# A nanobody against a bacterial GST C-terminal domain

The surface covered by this nanobody was a mostly helical patch on a bacterial GST C-terminal domain-containing protein. One helix presented charged, polar and aromatic side chains, and a neighbouring stretch added a short helix and its flanking loop.

Target sequence: MERYHLQEWLNFITAELHKQFSPLFQSTTPAEYKETLKEKIGQRFDWVGHQLKGKDYLMGSTFTVADAYLFTMLTWTKHVGIDLARWPVLTAYQARVAARPKVREAMIAEGLIKQSDRVTA

Starting nanobody: QVQLVESGGGLVQAGGSLRLSCAASGFTSSILYMRWYRQAPGKEREWVAAIDDSDGDTYYADSVKGRFTISRDNAKNTVYLQMNSLKPEDTAVYYCNVLSVGSDDRLYYYWGQGTQVTVSA

Backbone model:
């Protein structure tokens, strides 16, 4: 069974997710290429979901910087037309990370959610 | 050899119902999800529904919630899509998809040939 160390997760998220998302934000990227990128991201999401099944976070029970990075990638899906509901493990994970008080505070400060959506831990 | 065989497509009037079947055979790996996708002419293939092989939990795209039901006969390795209250916008080729994991901990994707569903106004 293949297991990832923290640095391996950070490298994976950079190369296999972040790099693939970047052209999706460019209006000049051809539509056919955008669809290819979404398919590749979807396959990576299948893999991440498989790895996360039975875990709270990427490294197990402990939240790390890799989770913050993955969470950021997951928040980008709605801006590029990827429906995260297709990956139920990732949908549950996103909600779990978003519910953390420090993550909610950072999201409010960045304008990603409204203050009226705030919940005290 | 792995085979996915869809059946049950056809022509139906708006408001009608159809039941699609996908018989899966030849798998030597563990099935994670059985899924339905659809593709209308000139459009991208889109996810419709999934069933988790391990616990039987089901998931749906927003456009079909409350109208479509995915189910599985574990003894036959067959997945069904009950489609009720059909609309002309449901017209598409419907594809069965299986996501599996091998003993090498790699993900494998299998697709059927598709079955045509046509919903007349």
């Amino acid at each position: 069974m293949e297991r990832y160390h923290l640095q391996e997760w950070l490298n994976f998220i950079t190369a296999e997710l972040h790099k693939q998302f970047s052209p999706l934000f460019q209006s000049t990227t051809p539509a056919e290429y955008k669809e290819t990128l979404k398919e590749k991201i979807g396959q990576r999401f299948d893999w991440v979901g498989h790895q996360l099944k039975g875990k709270d976070y990427l490294m197990g029970s402990t939240f790390t910087v890799a989770d913050a990075y993955l969470f950021t990638m997951l928040t980008w899906t709605k801006h590029v037309g990827i429906d995260l509901a297709r990956w139920p493990v990732l949908t549950a994970y996103q909600a779990r990370v978003a519910a953390r008080p420090k993550v909610r505070e950072a999201m409010i400060a960045e304008g990603l959610i409204k203050q009226s959506d705030r919940v005290t831990a | 050899q792995v085979q996915l065989v869809e059946s049950g497509g056809g022509l139906v009037q708006a408001g009608g119902s159809l039941r699609l079947s996908c018989a899966a055979s030849g798998f030597t790996s563990s099935i994670l999800y059985m899924r339905w996708y659809r593709q209308a002419p000139g459009k991208e293939r889109e996810w419709v529904a999934a069933i988790d092989d391990s616990d039987g939990d089901t998931y749906y795209a927003d456009s079909v919630k409350g109208r479509f039901t995915i189910s599985r006969d574990n003894a036959k390795n067959t997945v069904y899509l009950q489609m009720n209250s059909l609309k002309p916008e449901d017209t598409a080729v419907y594809y069965c998809n299986v996501l599996s994991v091998g003993s090498d901990d790699r993900l494998y994707y299998y697709w059927g040939q598709g079955t045509q569903v046509t919903v007349s106004a």

Residues are numbered sequentially along each chain, without an antibody numbering scheme. All structures and outcomes were computed from models of the interface, not measured.

At the start, the binder's CDR3 lay along target Gln43, Asp46, Trp47 and His50, with CDR1 beside it. CDR2 reached target Lys53 and Pro88, while the framework met target Glu35, Ala85 and Arg86. Each step made replacements in the baseline, the best design up to that point, and was compared with it.

## Step 1: S29D/S54D

Binder Ser29, in CDR1, had no lasting contact with the target, while Ser54, in CDR2, hydrogen-bonded to target Lys53. Replacing both with aspartate was predicted to be helpful, and the variant became the baseline.

Asp29 made no contact either, and Asp54 only grazed Lys53. Negative charge near a lysine may have been favourable, but the contacts did not explain the gain.

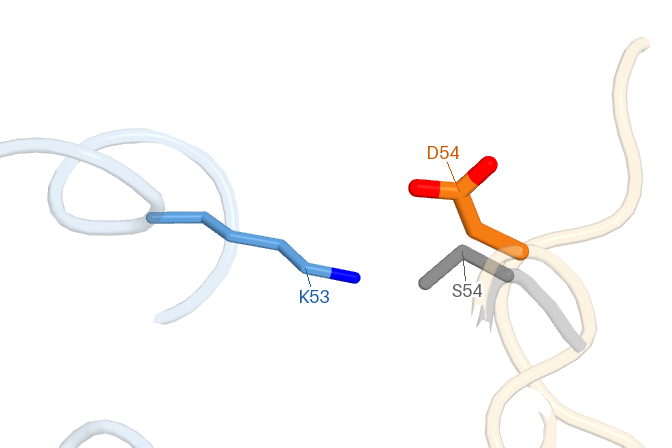
S54D beside target Lys53, with the old side chain in gray, the new one in orange and the target in blue. In every panel, a dashed line is a polar contact in that particular model; some don't hold up in repeat predictions, and the text doesn't count them.

## Step 2: D54E/Y109L

Binder Asp54 brushed target Lys53. Tyr109, in CDR3, rested against target Gln43 and Asp46 and hydrogen-bonded to the latter. The pair of replacements was predicted to be very harmful and was dropped.

The variant could not be placed reliably on the target. Leucine lacks both a ring and a hydrogen-bond donor, a plausible cause, although the longer acid at 54 may have contributed.

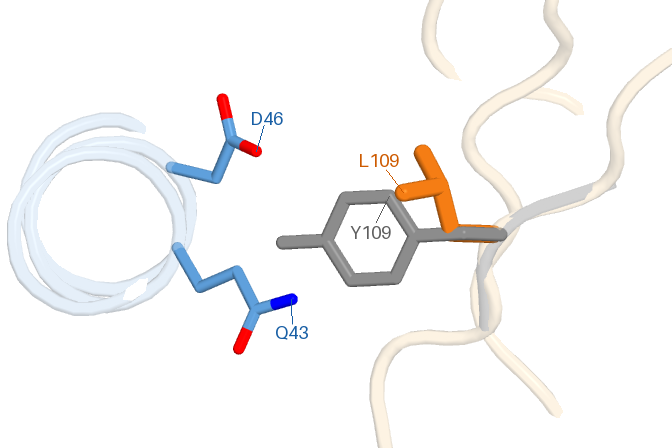
Y109L laid onto the earlier pose, with target Gln43 and Asp46.

## Step 3: L32I/R35Y

In CDR1, binder Leu32 leaned on target His50, and Arg35 formed a salt bridge with target Asp46. The prediction for these replacements was strongly harmful, so the baseline stood.

Ile32 still met His50, but Tyr35 only skimmed target Asp46 and Arg86, and framework Glu44 lost touch with target Glu35. The likeliest cost was the salt bridge, which a neutral tyrosine cannot form.

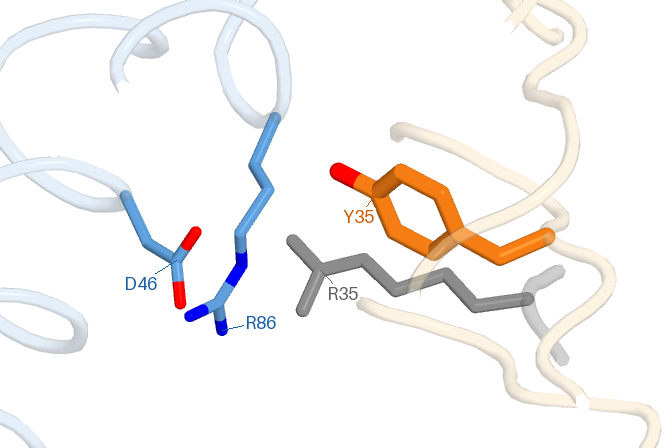
R35Y with target Asp46 and Arg86.

## Step 4: L32I/Y33L/D54F/L99I

Binder Leu32 lay against target His50 and Leu99, in CDR3, against Asp46. Tyr33 lightly touched target Pro88 and Val89, as Asp54 did Lys53. Together the replacements were predicted to do great harm and were discarded.

No dependable pose emerged. Two side chains gained a branch next to the backbone, a ring disappeared and an acid became hydrophobic, so no single cause could be identified.

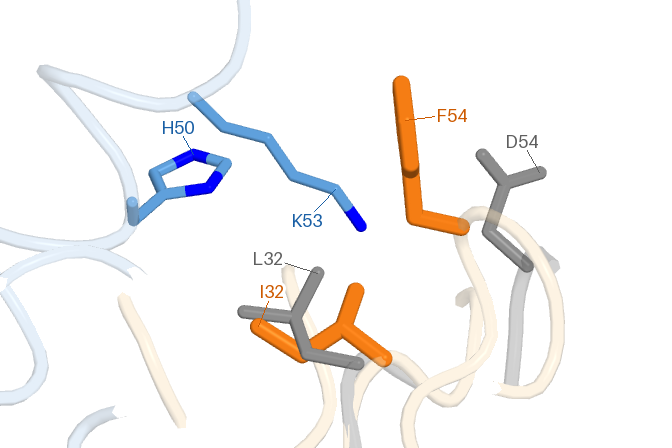
D54F and L32I overlaid on the earlier pose, near target His50 and Lys53.

## Step 5: L32I/D57S/D104Y/Y109W

Binder Leu32 contacted target His50, and Tyr109 lay over Gln43 and Asp46, donating a hydrogen bond to Asp46. Asp57 in CDR2 and Asp104 in CDR3 had no regular partners. This set was predicted to be helpful and formed the new baseline.

Ile32 and Trp109 preserved the old contacts, Ser57 and Tyr104 added none, and binder Glu44 gained a salt bridge with target Lys38. Tryptophan offers a broader ring while retaining a donor, which may have suited the site, but the credit belonged to the set. Its tolerance of L32I also pointed to R35Y as the problem in step 3.

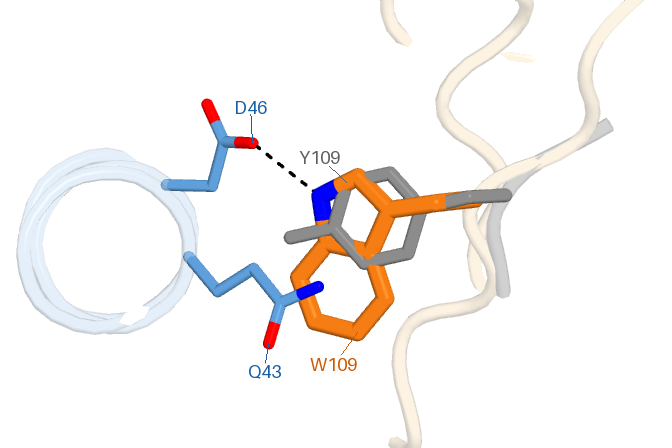
Y109W against target Gln43 and Asp46.

## Step 6: D54Q/Y59W

In CDR2, binder Asp54 was in slight contact with target Lys53, and Tyr59 sat against Pro88. The two replacements were predicted to be helpful, and both were carried forward.

Gln54 had no persistent partner. Trp59 kept the Pro88 contact, extended onto target Arg86 and hydrogen-bonded to its backbone. The larger ring and its NH offered the likelier explanation, though Y59W was not tested alone.

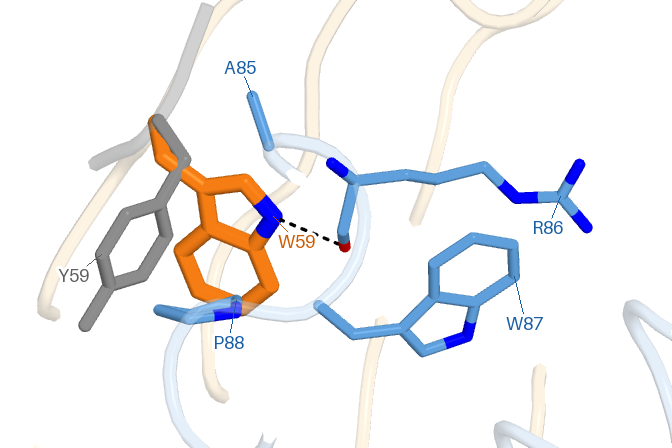
Y59W beside target Ala85, Arg86, Trp87 and Pro88.

## Step 7: Y33G/R35Y

Binder Tyr33 just reached target Val89, and Arg35 paired with Asp46. Replacing them was predicted to be severely harmful, and neither change was kept.

The model found no convincing placement. As in step 3, the charge facing Asp46 was gone, and glycine may also have loosened CDR1.

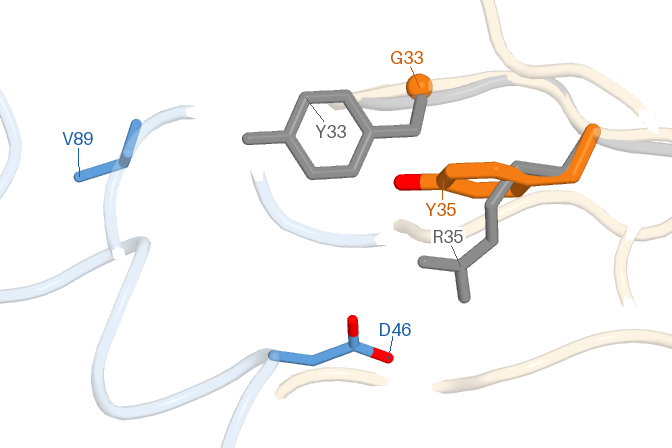
R35Y and Y33G superimposed on the earlier pose, with target Asp46 and Val89.

## Step 8: I32Y/R35M/V101S/D105E

Binder Ile32 and, more lightly, CDR3 Val101 touched target His50. Arg35 bridged to Asp46, while Asp105, also in CDR3, hydrogen-bonded to target His50 and Gln51. The combination was predicted to be highly harmful and was set aside.

Its position on the target was uncertain. Methionine is long but uncharged, and the other replacements all reshaped the surroundings of His50, so either region could have been responsible.

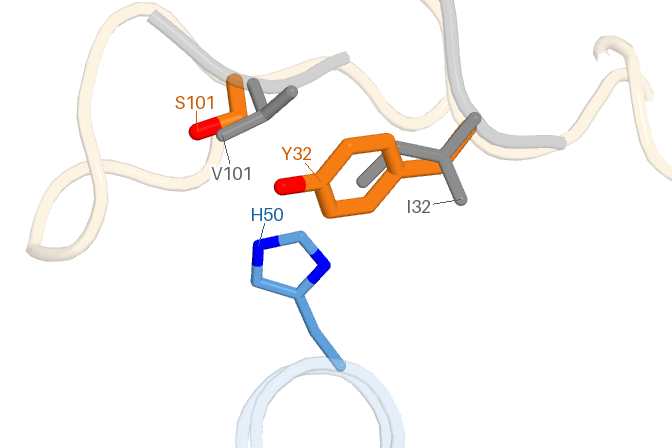
I32Y and V101S around target His50, laid onto the earlier pose.

## Step 9: I32L/R35K/W59F/L99M

Binder Ile32 met target His50, Arg35 and Leu99 met Asp46, and Trp59 covered Arg86 and Pro88. These chemically conservative replacements were predicted to be very harmful, leaving the baseline unchanged.

No trustworthy pose was obtained. Lysine keeps the charge but lacks arginine's reach and forked head, and phenylalanine cannot hydrogen-bond to the Arg86 backbone. Such small losses may have added up.

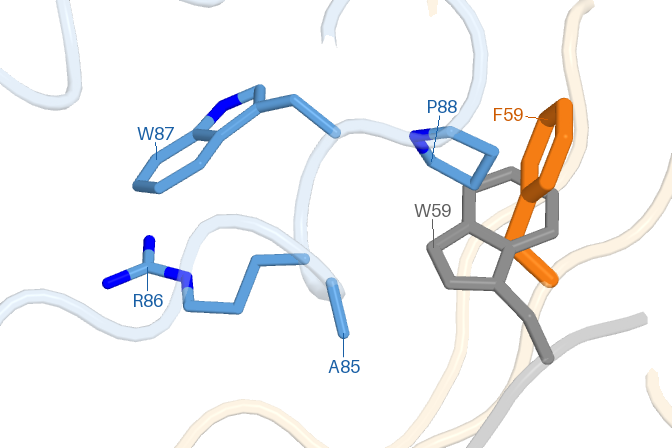
W59F near target Ala85, Arg86, Trp87 and Pro88.

## Step 10: Y33W/L99I

Binder Tyr33 grazed target Val89, and Leu99 pressed against Asp46. The modelled effect of replacing both was strongly harmful, and the variant was rejected.

Trp33 hydrogen-bonded to the backbone of target Asp46, and Ile99 still touched that residue. Binder Asp55 gained a salt bridge with target Lys53, while Glu44 lost its bridge with Lys38. The binder may have shifted unfavourably, but the contacts alone did not account for so large a loss.

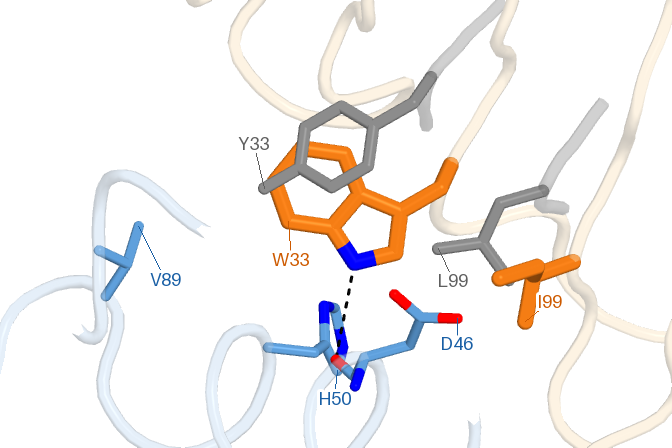
Y33W and L99I with target Asp46, His50 and Val89.

## Step 11: I32V/Y33F/R35T/W59I

Binder Ile32 adjoined target His50, Tyr33 brushed Val89, Arg35 paired with Asp46, and Trp59 lay across Arg86 and Pro88. Swapping in smaller residues was predicted to be markedly harmful, so the baseline remained.

The complex could not be modelled with confidence. Threonine cannot supply the salt bridge, nor isoleucine the ring and its hydrogen bond, so two parts of the interface probably suffered together.

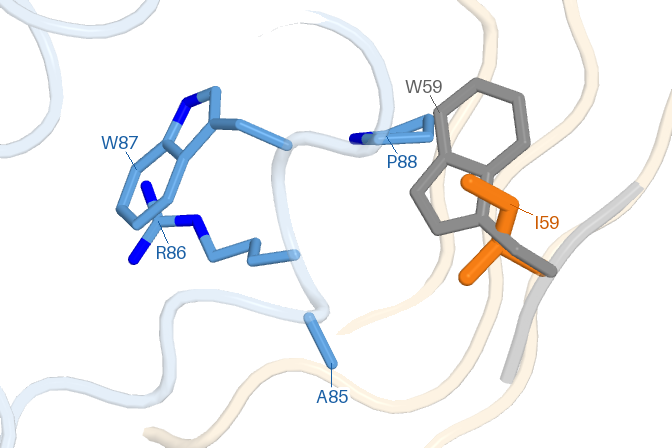
W59I overlaid on the earlier pose, beside target Ala85, Arg86, Trp87 and Pro88.

## Step 12: L99I/D105T

Within CDR3, binder Leu99 contacted target Asp46, and Asp105 hydrogen-bonded to His50 and Gln51. These replacements were predicted to cause major harm and were not retained.

Ile99 stayed against Asp46, while Thr105 traded the aspartate's hydrogen bonds for a backbone-mediated one with target Trp47. That may have been a poor exchange. However, L99I also appeared in steps 4 and 10, so its altered branching was suspect too.

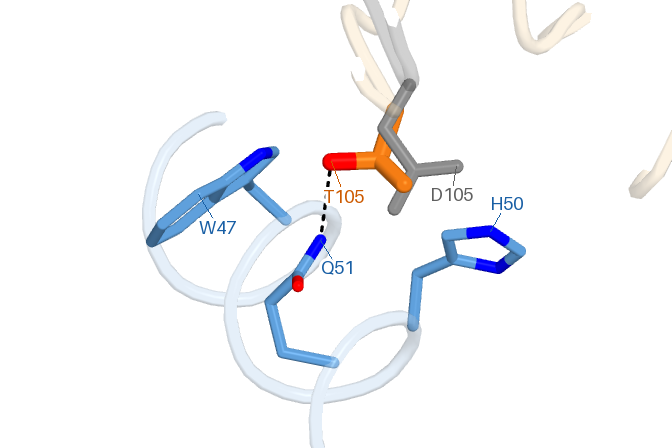
D105T with target Trp47, His50 and Gln51.

## Step 13: I32N/L99M

Binder Ile32 and Leu99 provided nonpolar contact with target His50 and Asp46, respectively. Their replacement was predicted to be very harmful and went no further.

No reliable binding arrangement was found. A polar amide at 32 and a more flexible chain at 99 may have fitted the helix less snugly.

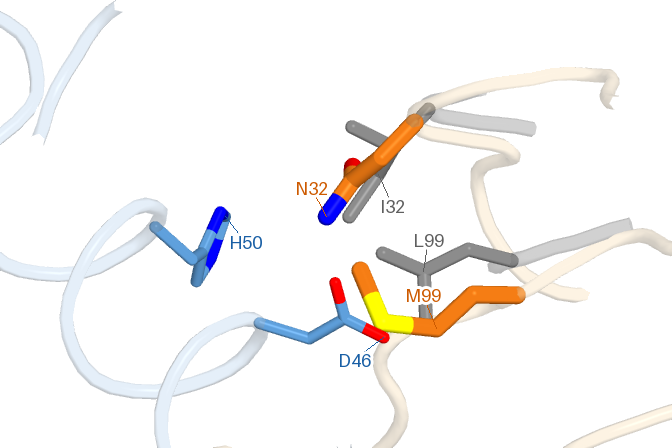
L99M and I32N laid onto the earlier pose, with target Asp46 and His50.

## Step 14: Q54S/W59Y/D105S/W109S

Binder Gln54 had no consistent contact. Trp59 engaged target Arg86 and Pro88, Asp105 bonded to His50 and Gln51, and Trp109 covered Gln43 and Asp46. The prediction was again strongly harmful, and the baseline was kept.

The pose became unreliable. Serines at 105 and 109 removed a carboxylate and a large ring, probably leaving CDR3 little hold on the helix.

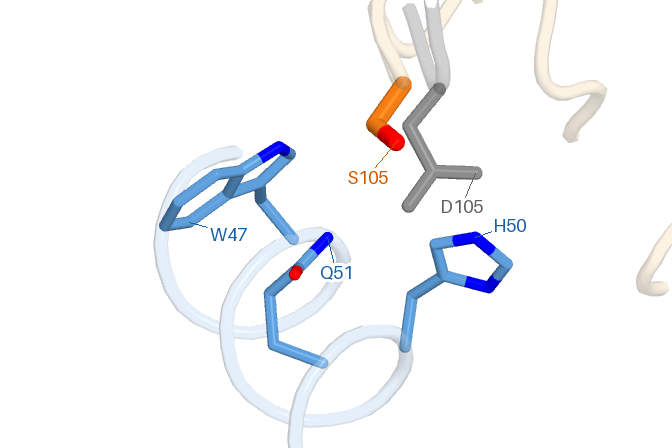
D105S superimposed on the earlier pose, near target Trp47, His50 and Gln51.

## Step 15: I32E/R35K/W59I/D105N

Binder Ile32 and Asp105 shared target His50, with Asp105 also reaching Gln51. Arg35 paired with Asp46, and Trp59 rested on Arg86 and Pro88. Changing all four was predicted to be severely harmful, and none was adopted.

The model settled on no credible pose. Asparagine preserves aspartate's shape without its charge, but the accompanying replacements obscured whether that charge mattered.

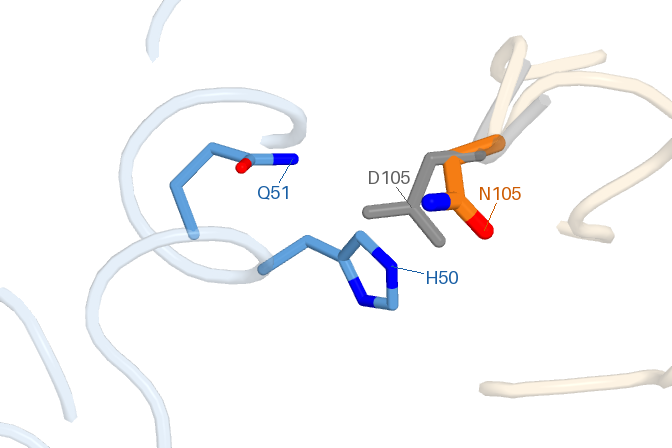
D105N overlaid on the earlier pose, with target His50 and Gln51.

## Step 16: Q54S/W109Y

Binder Gln54 lacked a steady partner, while Trp109 lay on target Gln43 and Asp46 and hydrogen-bonded to Asp46. Restoring the starting residues was predicted to be harmful, so the baseline held.

Ser54 regained its hydrogen bond to target Lys53, and Tyr109 kept the tryptophan's contacts while adding a bond to the Gln43 backbone. Elsewhere, binder Glu44 lost its bridge to Lys38 and Asp105 its bond to His50. Those distant losses may have outweighed the local gains.

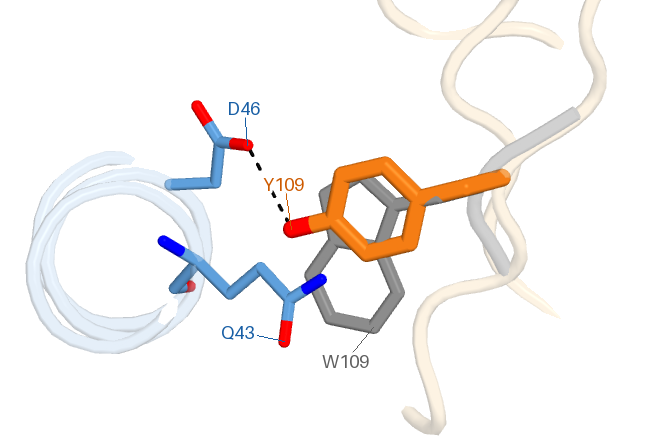
W109Y against target Gln43 and Asp46.

## Step 17: Y33I/V101A/D105Y/W109T

Binder Tyr33 and Val101 made glancing contact with target Val89 and His50, respectively. Asp105 bonded to His50 and Gln51, and Trp109 spanned Gln43 and Asp46. The set was predicted to be highly harmful and was discarded.

Its placement remained unresolved. A bulky ring at 105 and a small residue at 109 plausibly disrupted the fit of CDR3.

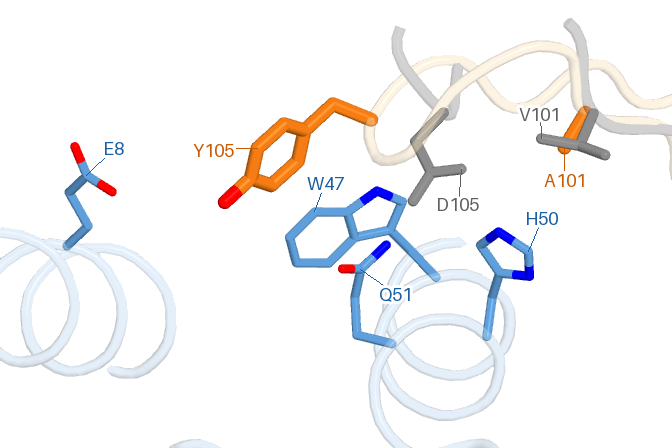
D105Y and V101A laid onto the earlier pose, with target Glu8, Trp47, His50 and Gln51.

## Step 18: W59Y/Y104S

Binder Trp59 contacted target Arg86 and Pro88 and hydrogen-bonded to the Arg86 backbone, whereas Tyr104 had no lasting contact. The pair was predicted to be harmful and was not carried forward.

Tyr59 retained only Pro88, Ser104 found no partner, and binder Arg35 now lay close to the like charge of target Arg86. Mirroring step 6, this suggested that tryptophan suited position 59 better.

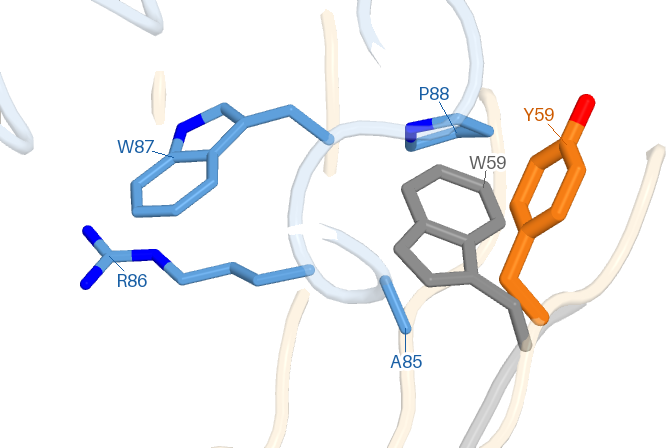
W59Y beside target Ala85, Arg86, Trp87 and Pro88.

## The resulting design

The best design was the baseline from step 6, carrying S29D/L32I/S54Q/D57S/Y59W/D104Y/Y109W. It was predicted to be far better than the start, with a confidently modelled interface.

Final nanobody: QVQLVESGGGLVQAGGSLRLSCAASGFTDSIIYMRWYRQAPGKEREWVAAIDDQDGSTWYADSVKGRFTISRDNAKNTVYLQMNSLKPEDTAVYYCNVLSVGSYDRLYWYWGQGTQVTVSA

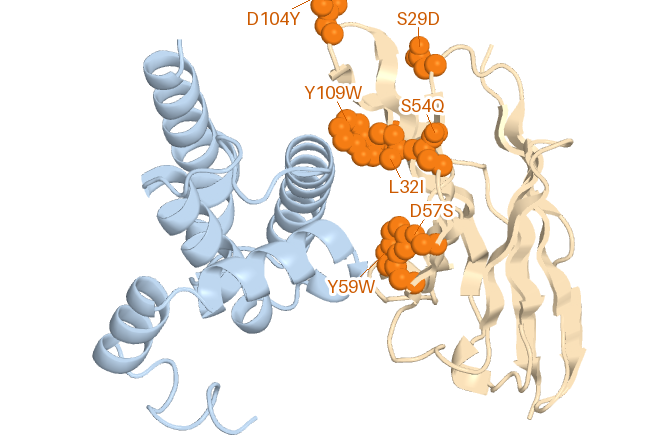
The whole final complex, with the target in pale blue, the binder in pale orange and side chains that differ from the start as orange spheres.

## What this target wants from a binder

Around target Asp46, the predictions favoured binder Arg35 for a salt bridge, Leu99 for close contact and Trp109 for a broad ring with a hydrogen-bond donor. Around target His50, they favoured an aliphatic residue at 32 and Asp105, which also bonded to Gln51. At target Arg86 and Pro88, they favoured tryptophan at 59.

Several supporting contacts came from positions that were never varied. Binder Leu107 lay against target Asp46, Trp47 and His50, and Asp52 paired with Lys53. In the framework, binder Tyr37 and Trp47 met target Arg86, and Glu44 bridged to Lys38 despite sitting near the like charge of Glu35.

The predictions argued against replacing binder Tyr33, Arg35, Leu99 or Asp105, even with similar residues, and against giving up the rings at 59 and 109. Because replacements always came in groups, these remain inferences about individual positions. Binder positions 29, 54, 57 and 104 accepted change, and the predictions favoured varying such peripheral sites over disturbing the side chains facing target Asp46 and His50.